Scientist: The surface this nanobody covers is a helix, a loop and the following strand on an FMN-dependent NADH:quinone oxidoreductase from Alphaproteobacteria.

The target is: MSTLLHISASSRTANSRSRRLGQRASERICAAHPALKLCRRDLTQPFLPHPDEAFVEASLRPALNRTADDRAALALSESLIAELEVSDLLVIDFPMYNFAVPSSLKAWLDLVLRPNRTFRVTAKGKIGALADRPAICIMAAGGRFDGPQAQPDFATPYLRHALQTIGIGSSQFFIFDRAGRAQHQETDRDFDRWIGGLLRTIRPGHAPLRQSLPSSEPH

The starting nanobody is: QWQLVESGGGLVQAGGSLRLSCTASGFTSPLFGRGWYRQTAGNEREWVAFILSDGSLDYADSVKGRFTISRDNAKNTVYLQMNSLKPEDTAVYYCAARIARLWNREHQETYWGQGTPVTVSS

Folding the sequences together gives this model.
């Protein structure tokens, strides 16, 4: 069985361009791969908590030494990690807020990037514990990244690195600005071309789908 | 009770046309998309045409310009107009809908019609 995990992070629900294109991506992927079940995670309904002292202490304690209170403090993090572990493909849509990922997406990352759970620390650095899978990332930006009013993008390299840290190295980014006046139709055409190209190559994570593999789903 | 009831299909000569229809009934959950797939013996179902939730249309390359998907929301019916049919269009055609589970709105799954045979003779 194959699962698409679709994560949305915009604080705007009704008028979010990143949410609209994220929905469009998930629908096109599921149309191309009808055996995929769609699982949604809306990071604003409800908002995830920030890590607190109980979470941090429980997270760092060796698993064999954890108390019942420690396991309760980790319960939400374990639930979010389980969603990732069973997924074969990710869609992550978000706006860039203040040059970076929005706080809602940062909270999710803080709860799923866990030492000795989703990565291991070694003398040579961190090694991801999750199997690789396609991650389709869609970012709406408030301004352009080129020209005389260029702004820096700290969100894309951060999210790519965070995903790589837990073992997800197959991230692809569609980035568009929200400032353009004629941009909706042009952005949609660019997006459709981009996602169409990816659909020809997408292989879901834990159980790869290849052109030569037999169907695993009954009709 | 969900139902996806297909009609149309049959035998047609190459170059001919057919129109398939699929009526959905018994919905208590939102639809996130409707489409048509086809399957030949010994092969996986392949995507043909789909209506996204925003109303935009998408077609497989093999049918672009020959097939048209449309809908009638008042009748809760989706149509596939198939023109300039070729022998390689011979398949069982399945209507599909993506529907949220009634008890879990965070999950969406594909549901299928019974299948409608289409045969295009050379």
């Amino acid at each position: 069985m194959s699962t698409l995990l679709h994560i949305s992070a915009s604080s705007r629900t009704a008028n979010s361009r990143s949410r609209r294109l994220g929905q469009r991506a998930s629908e096109r992927i599921c149309a191309a791969h009808p055996a995929l079940k769609l699982c949604r995670r809306d990071l604003t309904q409800p908002f995830l908590p920030h890590p607190d002292e109980a979470f941090v202490e429980a997270s760092l304690r060796p698993a064999l030494n954890r108390t019942a209170d420690d396991r309760a403090a980790l319960a939400l993090s374990e639930s979010l990690i389980a969603e990732l572990e069973v997924s074969d493909l990710l869609v992550i849509d978000f706006p860039m807020y203040n040059f970076a990922v929005p706080s809602s997406l940062k909270a999710w990352l803080d709860l799923v990037l866990r030492p000795n759970r989703t990565f291991r620390v070694t003398a040579k650095g961190k090694i991801g514990a999750l199997a690789d899978r396609p991650a389709i990332c869609i970012m709406a930006a408030g301004g352009r990244f080129d020209g005389p009013q260029a702004q820096p993008d700290f969100a894309t390299p951060y999210l790519r690195h965070a995903l790589q840290t837990i073992g997800i190295g197959s991230s692809q980014f569609f980035i568009f600005d929200r400032a353009g006046r004629a941009q909706h139709q042009e952005t949609d055409r660019d997006f459709d071309r981009w996602i169409g190209g990816l659909l020809r190559t997408i292989r879901p994570g834990h159980a790869p789908l290849r052109q030569s593999l037999p169907s695993s789903e009954p009709h | 009770q969900w139902q996806l009831v297909e009609s149309g299909g049959g035998l047609v000569q190459a170059g001919g046309s057919l129109r398939l229809s699929c009526t959905a009934s018994g919905f208590t959950s939102p639809l996130f998309g409707r489409g048509w797939y086809r399957q030949t013996a010994g092969n996986e179902r392949e995507w043909v045409a789909f209506i996204l939730s925003d109303g935009s249309l998408d077609y497989a390359d093999s049918v672009k310009g020959r097939f048209t998907i449309s809908r009638d929301n008042a009748k809760n019916t989706v149509y596939l107009q198939m023109n300039s049919l070729k022998p390689e269009d011979t398949a069982v055609y399945y209507c599909a809908a993506r529907i949220a589970r009634l008890w879990n709105r965070e999950h969406q799954e594909t549901y299928w019609g019974q299948g409608t045979p289409v045969t295009v003779s050379s």

Colleague: All structures and binding effects here are computed, not measured. Numbering runs sequentially along each chain, without an antibody scheme. The binder's CDR2 loop faces the target's helix at Arg24, Glu27 and Arg28, its framework covers target Ala31 and Pro34, and its CDR3 loop follows the target's strand from Lys37 to Arg40.

Scientist: In CDR3, His107 rests against target Cys39. Should I expect His107 to Leu to leave binding intact, or change it?

Colleague: Change it, much for the worse, by prediction. No reliable pose emerges, so the contacts cannot say why leucine fares badly in this background.

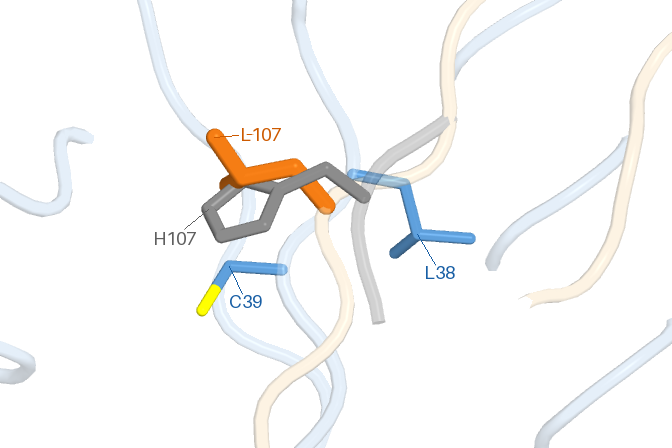
Binder His107 to Leu, with the old side chain gray, the new one orange, and target Leu38 and Cys39 blue. Here and below, any dashes link polar atoms that lie close in one sampled model; the discussion ignores those that don't recur across predictions.

Scientist: Binder Phe32 grazes target Glu27, Ser53 hydrogen-bonds to it, and Asp58 forms a salt bridge with target Arg28. Is a candidate with Phe32 to Ile, Ser53 to Met and Asp58 to Tyr worse than the start?

Colleague: Yes, predicted binding is far worse, with no dependable placement. Losing the serine's hydroxyl may contribute, but the three effects cannot be separated.

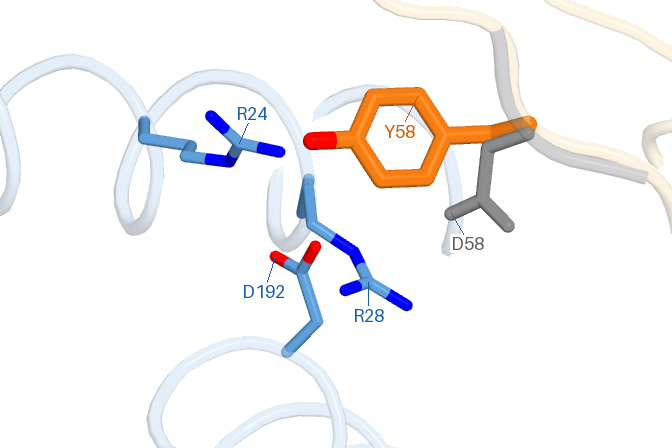
Binder Asp58 to Tyr, overlaid on the earlier pose, with target Arg24, Arg28 and Asp192.

Scientist: CDR3's Arg105 has no lasting target contact. What is your best estimate for Arg105 to Gly?

Colleague: It greatly weakens binding here, by this estimate, and leaves the pose uncertain. No lost contact explains that.

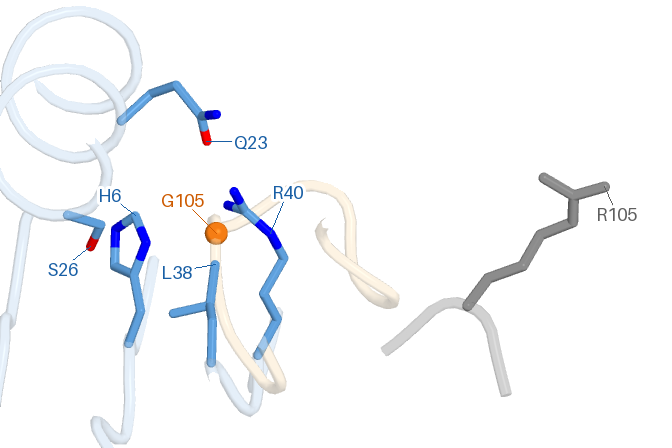
Binder Arg105 to Gly, overlaid on the earlier pose, with target residues including Gln23, Leu38 and Arg40.

Scientist: CDR3's Arg98 lies against target Cys30 and hydrogen-bonds to the backbone of target Leu36. With Arg98 to Leu, plus His107 to Tyr beside target Cys39, would the binder lose grip?

Colleague: Yes, its predicted grip loosens sharply, and it finds no convincing position. Leucine cannot make arginine's side-chain hydrogen bond, though the tyrosine could also be responsible.

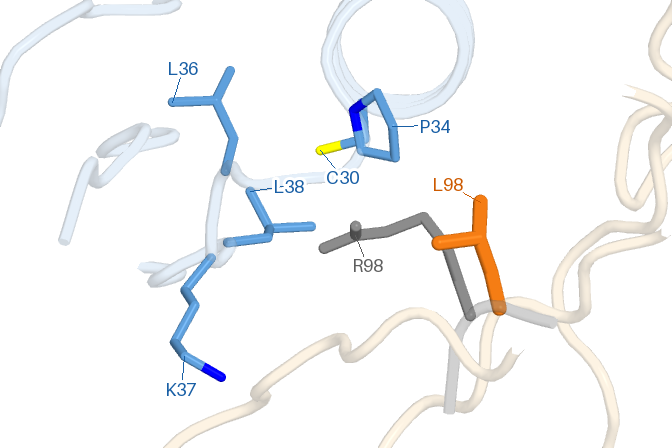
Binder Arg98 to Leu, with target residues including Cys30, Pro34 and Leu36.

Scientist: Binder Phe32 and Ser56 brush target Glu27 and Arg24 respectively, while Glu106 pairs backbones with target Arg40. Would Phe32 to Leu, Ser56 to Arg and Glu106 to Asp leave binding intact?

Colleague: No, modelled binding becomes far worse, and the pose is unresolved. An arginine near target Arg24 might be repelled, but that mutation isn't isolated.

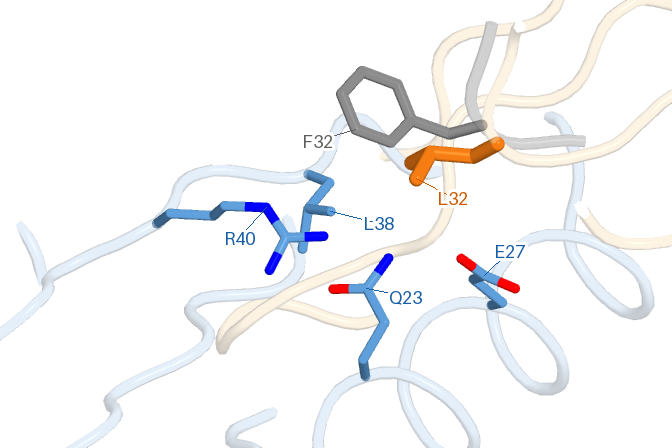
Binder Phe32 to Leu, overlaid on the earlier pose, with target Gln23, Glu27, Leu38 and Arg40.

Scientist: Is Ser56 to Tyr alone, at that light CDR2 contact with target Arg24, worse than the running best?

Colleague: Yes, it is predicted to bind worse. The ring may be hard to accommodate, although there is no trustworthy pose to confirm that.

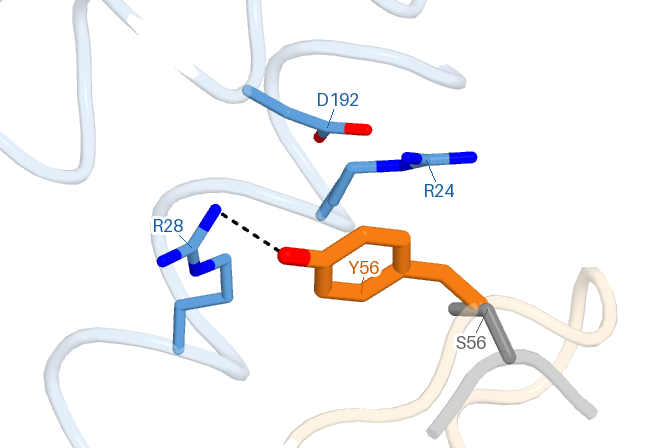
Binder Ser56 to Tyr, with target Arg24, Arg28 and Asp192.

Scientist: Binder Leu52 sits against target Glu27 and Arg28. Does Leu52 to Asn, with Ser56 to Tyr near target Arg24 and His107 to Ser at target Cys39, strengthen, weaken or preserve binding?

Colleague: Weakens it greatly, by this estimate, without a settled pose. Lost packing may add to the tyrosine's cost. The start remains the running best.

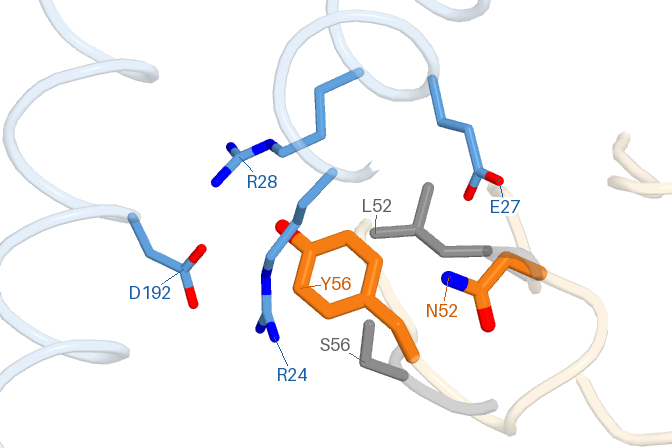
Binder Leu52 to Asn and Ser56 to Tyr, overlaid on the earlier pose, with target Arg24, Glu27, Arg28 and Asp192.

Scientist: Gly33, in CDR1, makes no consistent contact. Would Gly33 to Leu cost the binder its grip?

Colleague: No, its predicted grip tightens. Leu33 nestles against target Glu27, Cys30 and Ala31, probably filling space over the helix that glycine leaves empty. Binder Phe32 also settles against target Glu27, and binder Arg101 no longer sits near the like-charged target Lys37, though some packing on target Arg28 and Pro34 is lost. This becomes the running best.

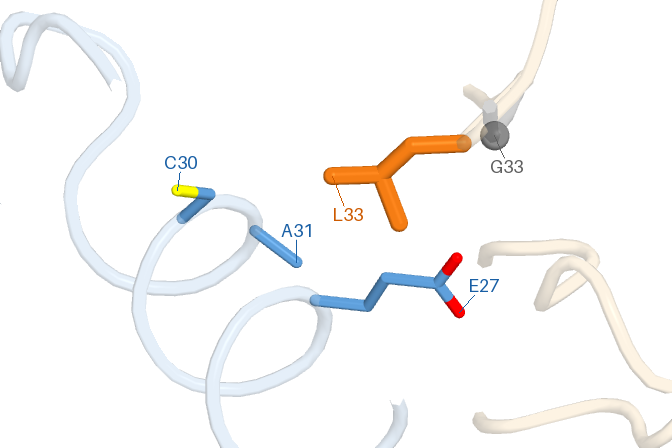
Binder Gly33 to Leu, with target Glu27, Cys30 and Ala31.

Scientist: Binder His107 now touches target Lys37 and Cys39, while Gln108 leans on target Leu38 and pairs with its backbone. Should I expect His107 to Leu with Gln108 to Ser to change binding?

Colleague: Yes, for the better, the prediction says, and both carry forward. Leu107 covers the same residues, and Ser108 keeps the backbone bond without the packing. Since His107 to Leu alone harms the start, its effect apparently depends on binder Leu33, Ser108 or both.

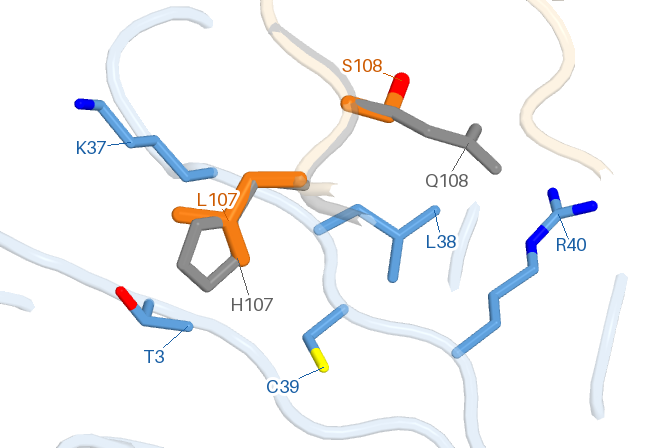
Binder His107 to Leu and Gln108 to Ser, with target Thr3 and Lys37 through Arg40.

Scientist: Binder Ser56 now hydrogen-bonds to target Arg24. Is Ser56 to Gly worse than the running best?

Colleague: No, predicted binding is about equivalent. The contact disappears, suggesting that it contributes little, perhaps because binder Asp54 already pairs with that arginine. Ser56 stays.

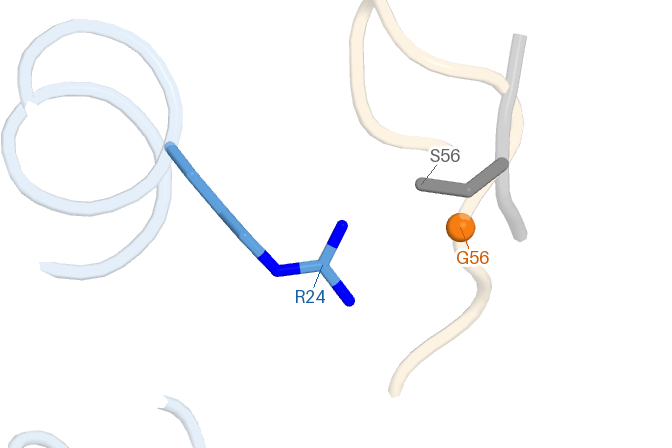
Binder Ser56 to Gly, with target Arg24.

Scientist: Binder Arg98 touches target Cys30 and bonds to the target's backbone at Pro34 and Leu36. Binder Asn104 touches target Arg41 and bonds to the backbone of target Asp42. What is your estimate for Arg98 to Tyr with Asn104 to Tyr?

Colleague: Much weaker binding, by this estimate, with no credible pose. Bulky rings probably cannot reproduce those hydrogen bonds, though either mutation could dominate.

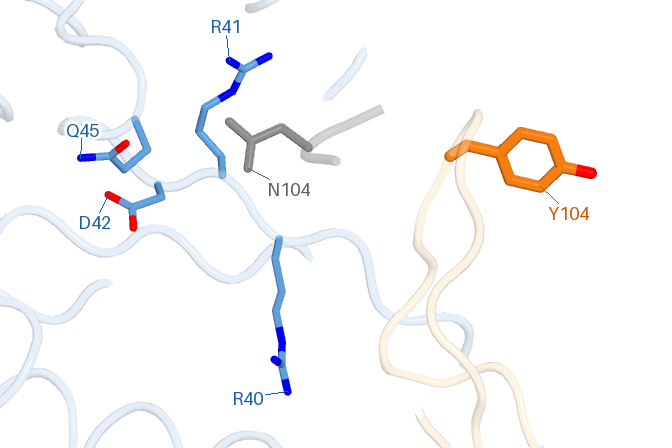
Binder Asn104 to Tyr, overlaid on the earlier pose, with target Arg40, Arg41, Asp42 and Gln45.

Scientist: In CDR2, Ser53 still bonds to target Glu27, and Asp58 pairs with target Arg28. Would Ser53 to Leu with Asp58 to Thr loosen the grip?

Colleague: Yes, the computed grip loosens greatly, and the placement is doubtful. Again, a greasy side chain replacing the hydroxyl beside target Glu27 is a plausible but unproven cause.

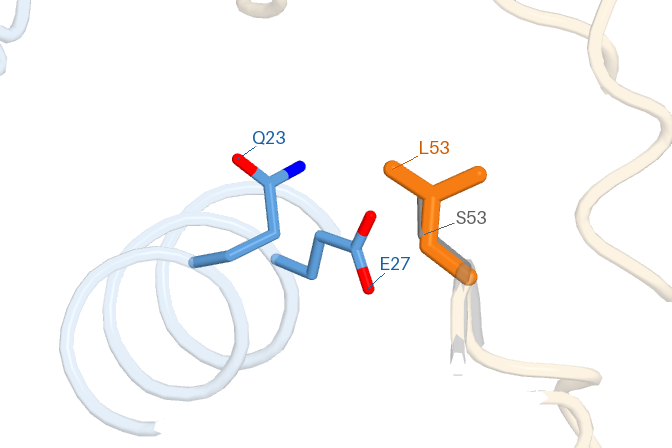
Binder Ser53 to Leu, overlaid on the earlier pose, with target Gln23 and Glu27.

Scientist: Binder Ser108 pairs backbones with target Leu38, and Thr110 both touches target Pro34 and bonds to its backbone. Should Ser108 to Glu with Thr110 to Met leave binding intact?

Colleague: No, the predicted change is much for the worse. Glu108 keeps the pairing and adds packing, while Met110 keeps the packing but loses the hydrogen bond. Binder Leu33 also loses target Glu27, and binder Asp54 approaches the like-charged target Asp188. The cost may come from this wider shift.

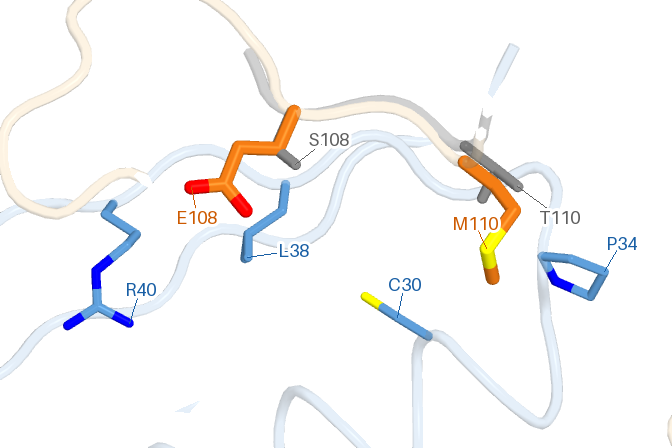
Binder Ser108 to Glu and Thr110 to Met, with target Cys30, Pro34, Leu38 and Arg40.

Scientist: At that same contact with target Pro34, is Thr110 to Ile alone worse than the running best?

Colleague: No, it is predicted to bind about equally. Ile110 stays against the proline without the hydrogen bond, so a similarly branched side chain seems sufficient. The running best keeps Thr110.

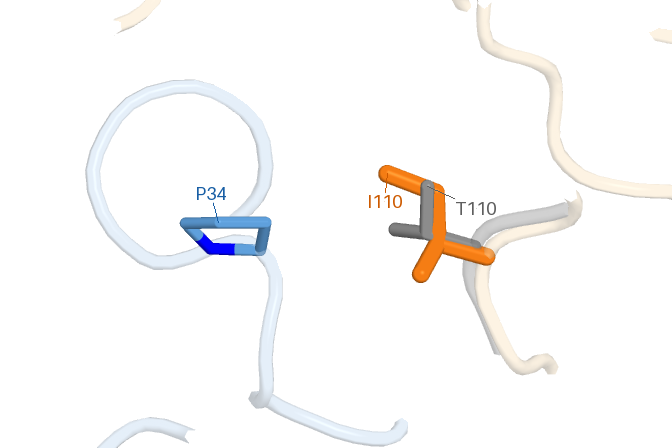
Binder Thr110 to Ile, with target Pro34.

Scientist: Binder Asp58 has its salt bridge to target Arg28, while CDR3's Ile99 and Arg105 have no regular partners. How do you estimate Asp58 to Ile, Ile99 to Asp and Arg105 to Gly together?

Colleague: They strengthen binding, by this estimate, and all three join the running best. Ile58 lies against target Arg28, Asp99 has no stable contact, and Gly105 skims target Cys39 through Arg41 and Glu83. Binder Leu52 gains packing on target Glu27, and the backbone of binder Ala100 bonds to target Arg40.

Arginine's hydrocarbon stem can suit isoleucine, and CDR3 may settle differently. No single mutation earns the credit, and since Arg105 to Gly alone harms the start, context seems to matter again.

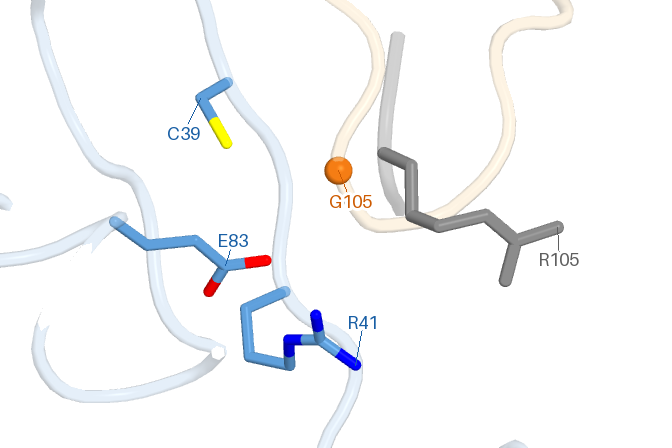
Binder Arg105 to Gly, with target Cys39, Arg41 and Glu83.

Scientist: Binder Ile58 touches target Arg28, Arg98 bonds to the target's backbone at Pro34 and Leu36, and Thr110 bonds to it at Pro34. Would a candidate with Ile58 to Tyr, Arg98 to Phe and Thr110 to Val lose grip?

Colleague: Yes, its expected grip is far looser. Tyr58 adds hydrogen bonds to target Arg24 and Asp192, and CDR3 gains bonds to the strand. But Phe98 retains only packing on target Cys30, and Val110 scarcely reaches target Pro34. Binder Phe32, Leu33 and Glu109 lose some packing too. As isoleucine is tolerated at 110, losing Arg98 is a likelier cause than losing the threonine.

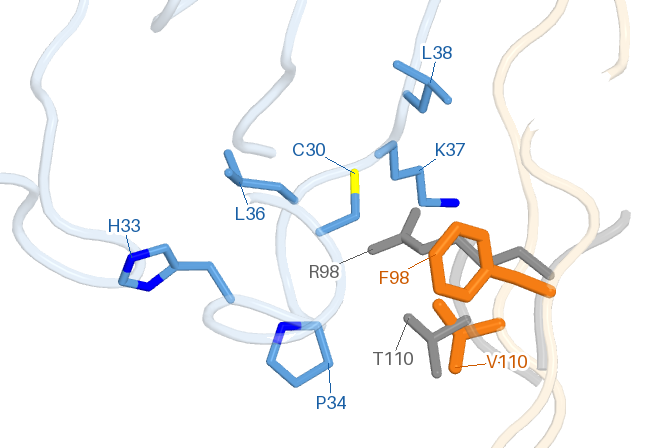
Binder Arg98 to Phe and Thr110 to Val, with target residues including Cys30, Pro34 and Leu36.

Scientist: Binder Ser53 bonds to target Glu27, while Asp54 and Ser56 hold target Arg24 by a salt bridge and a hydrogen bond. Should I expect Ser53 to Asp, Asp54 to Asn and Ser56 to Asp to change binding?

Colleague: Yes, for the worse, as modelled. Asp56 takes over the salt bridge as Asn54 nearly loses contact. Asp53 keeps its backbone bond but puts negative charge beside target Glu27, as Asp56 does beside target Asp188. Repulsion probably contributes.

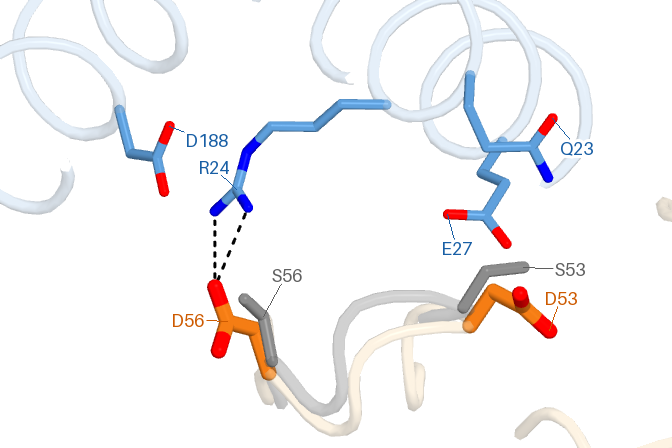
Binder Ser53 to Asp and Ser56 to Asp, with target Gln23, Arg24, Glu27 and Asp188.

Scientist: Which candidate is best overall?

Colleague: The one combining Gly33 to Leu, Asp58 to Ile, Ile99 to Asp, Arg105 to Gly, His107 to Leu and Gln108 to Ser. It is predicted to bind far better than the start, with a confidently modelled interface.

Its sequence is: QWQLVESGGGLVQAGGSLRLSCTASGFTSPLFLRGWYRQTAGNEREWVAFILSDGSLIYADSVKGRFTISRDNAKNTVYLQMNSLKPEDTAVYYCAARDARLWNGELSETYWGQGTPVTVSS

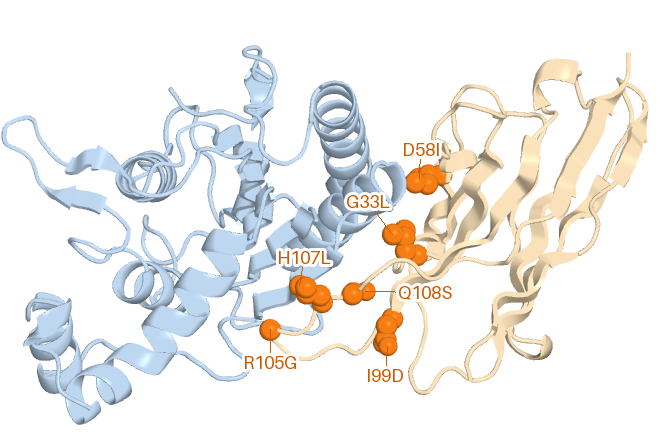
The whole final complex, with the target pale blue, the binder pale orange and side chains that differ from the start as orange spheres.

Scientist: So what does this target want from a binder?

Colleague: The predictions favor nonpolar cover over the target's Cys30, Ala31 and Pro34, supplied by binder Leu33 and the framework aromatics Tyr37, Trp47, Phe50 and Trp112. Leu33 is the only improvement isolated as a single mutation. Along the charged part of the helix, they favor binder Ser53 bonding to target Glu27 and an acidic Asp54 facing target Arg24, with binder Leu52 against both. Target Arg28 accepts nonpolar packing from binder Ile58 in place of a salt bridge.

In CDR3, they favor Arg98 and Asn104 reaching the target's backbone, Ser108 pairing with its strand, and Leu107 and Glu109 meeting target Lys37. Binder position 56 tolerates glycine, and 110 tolerates isoleucine.

They disfavor tyrosine at binder position 56 and, on the evidence of combined mutations only, replacing Arg98 or Ser53 or placing acids near the target's acids. Leu107 and Gly105 are favored only alongside their accompanying mutations, so avoid assuming that either will transfer alone.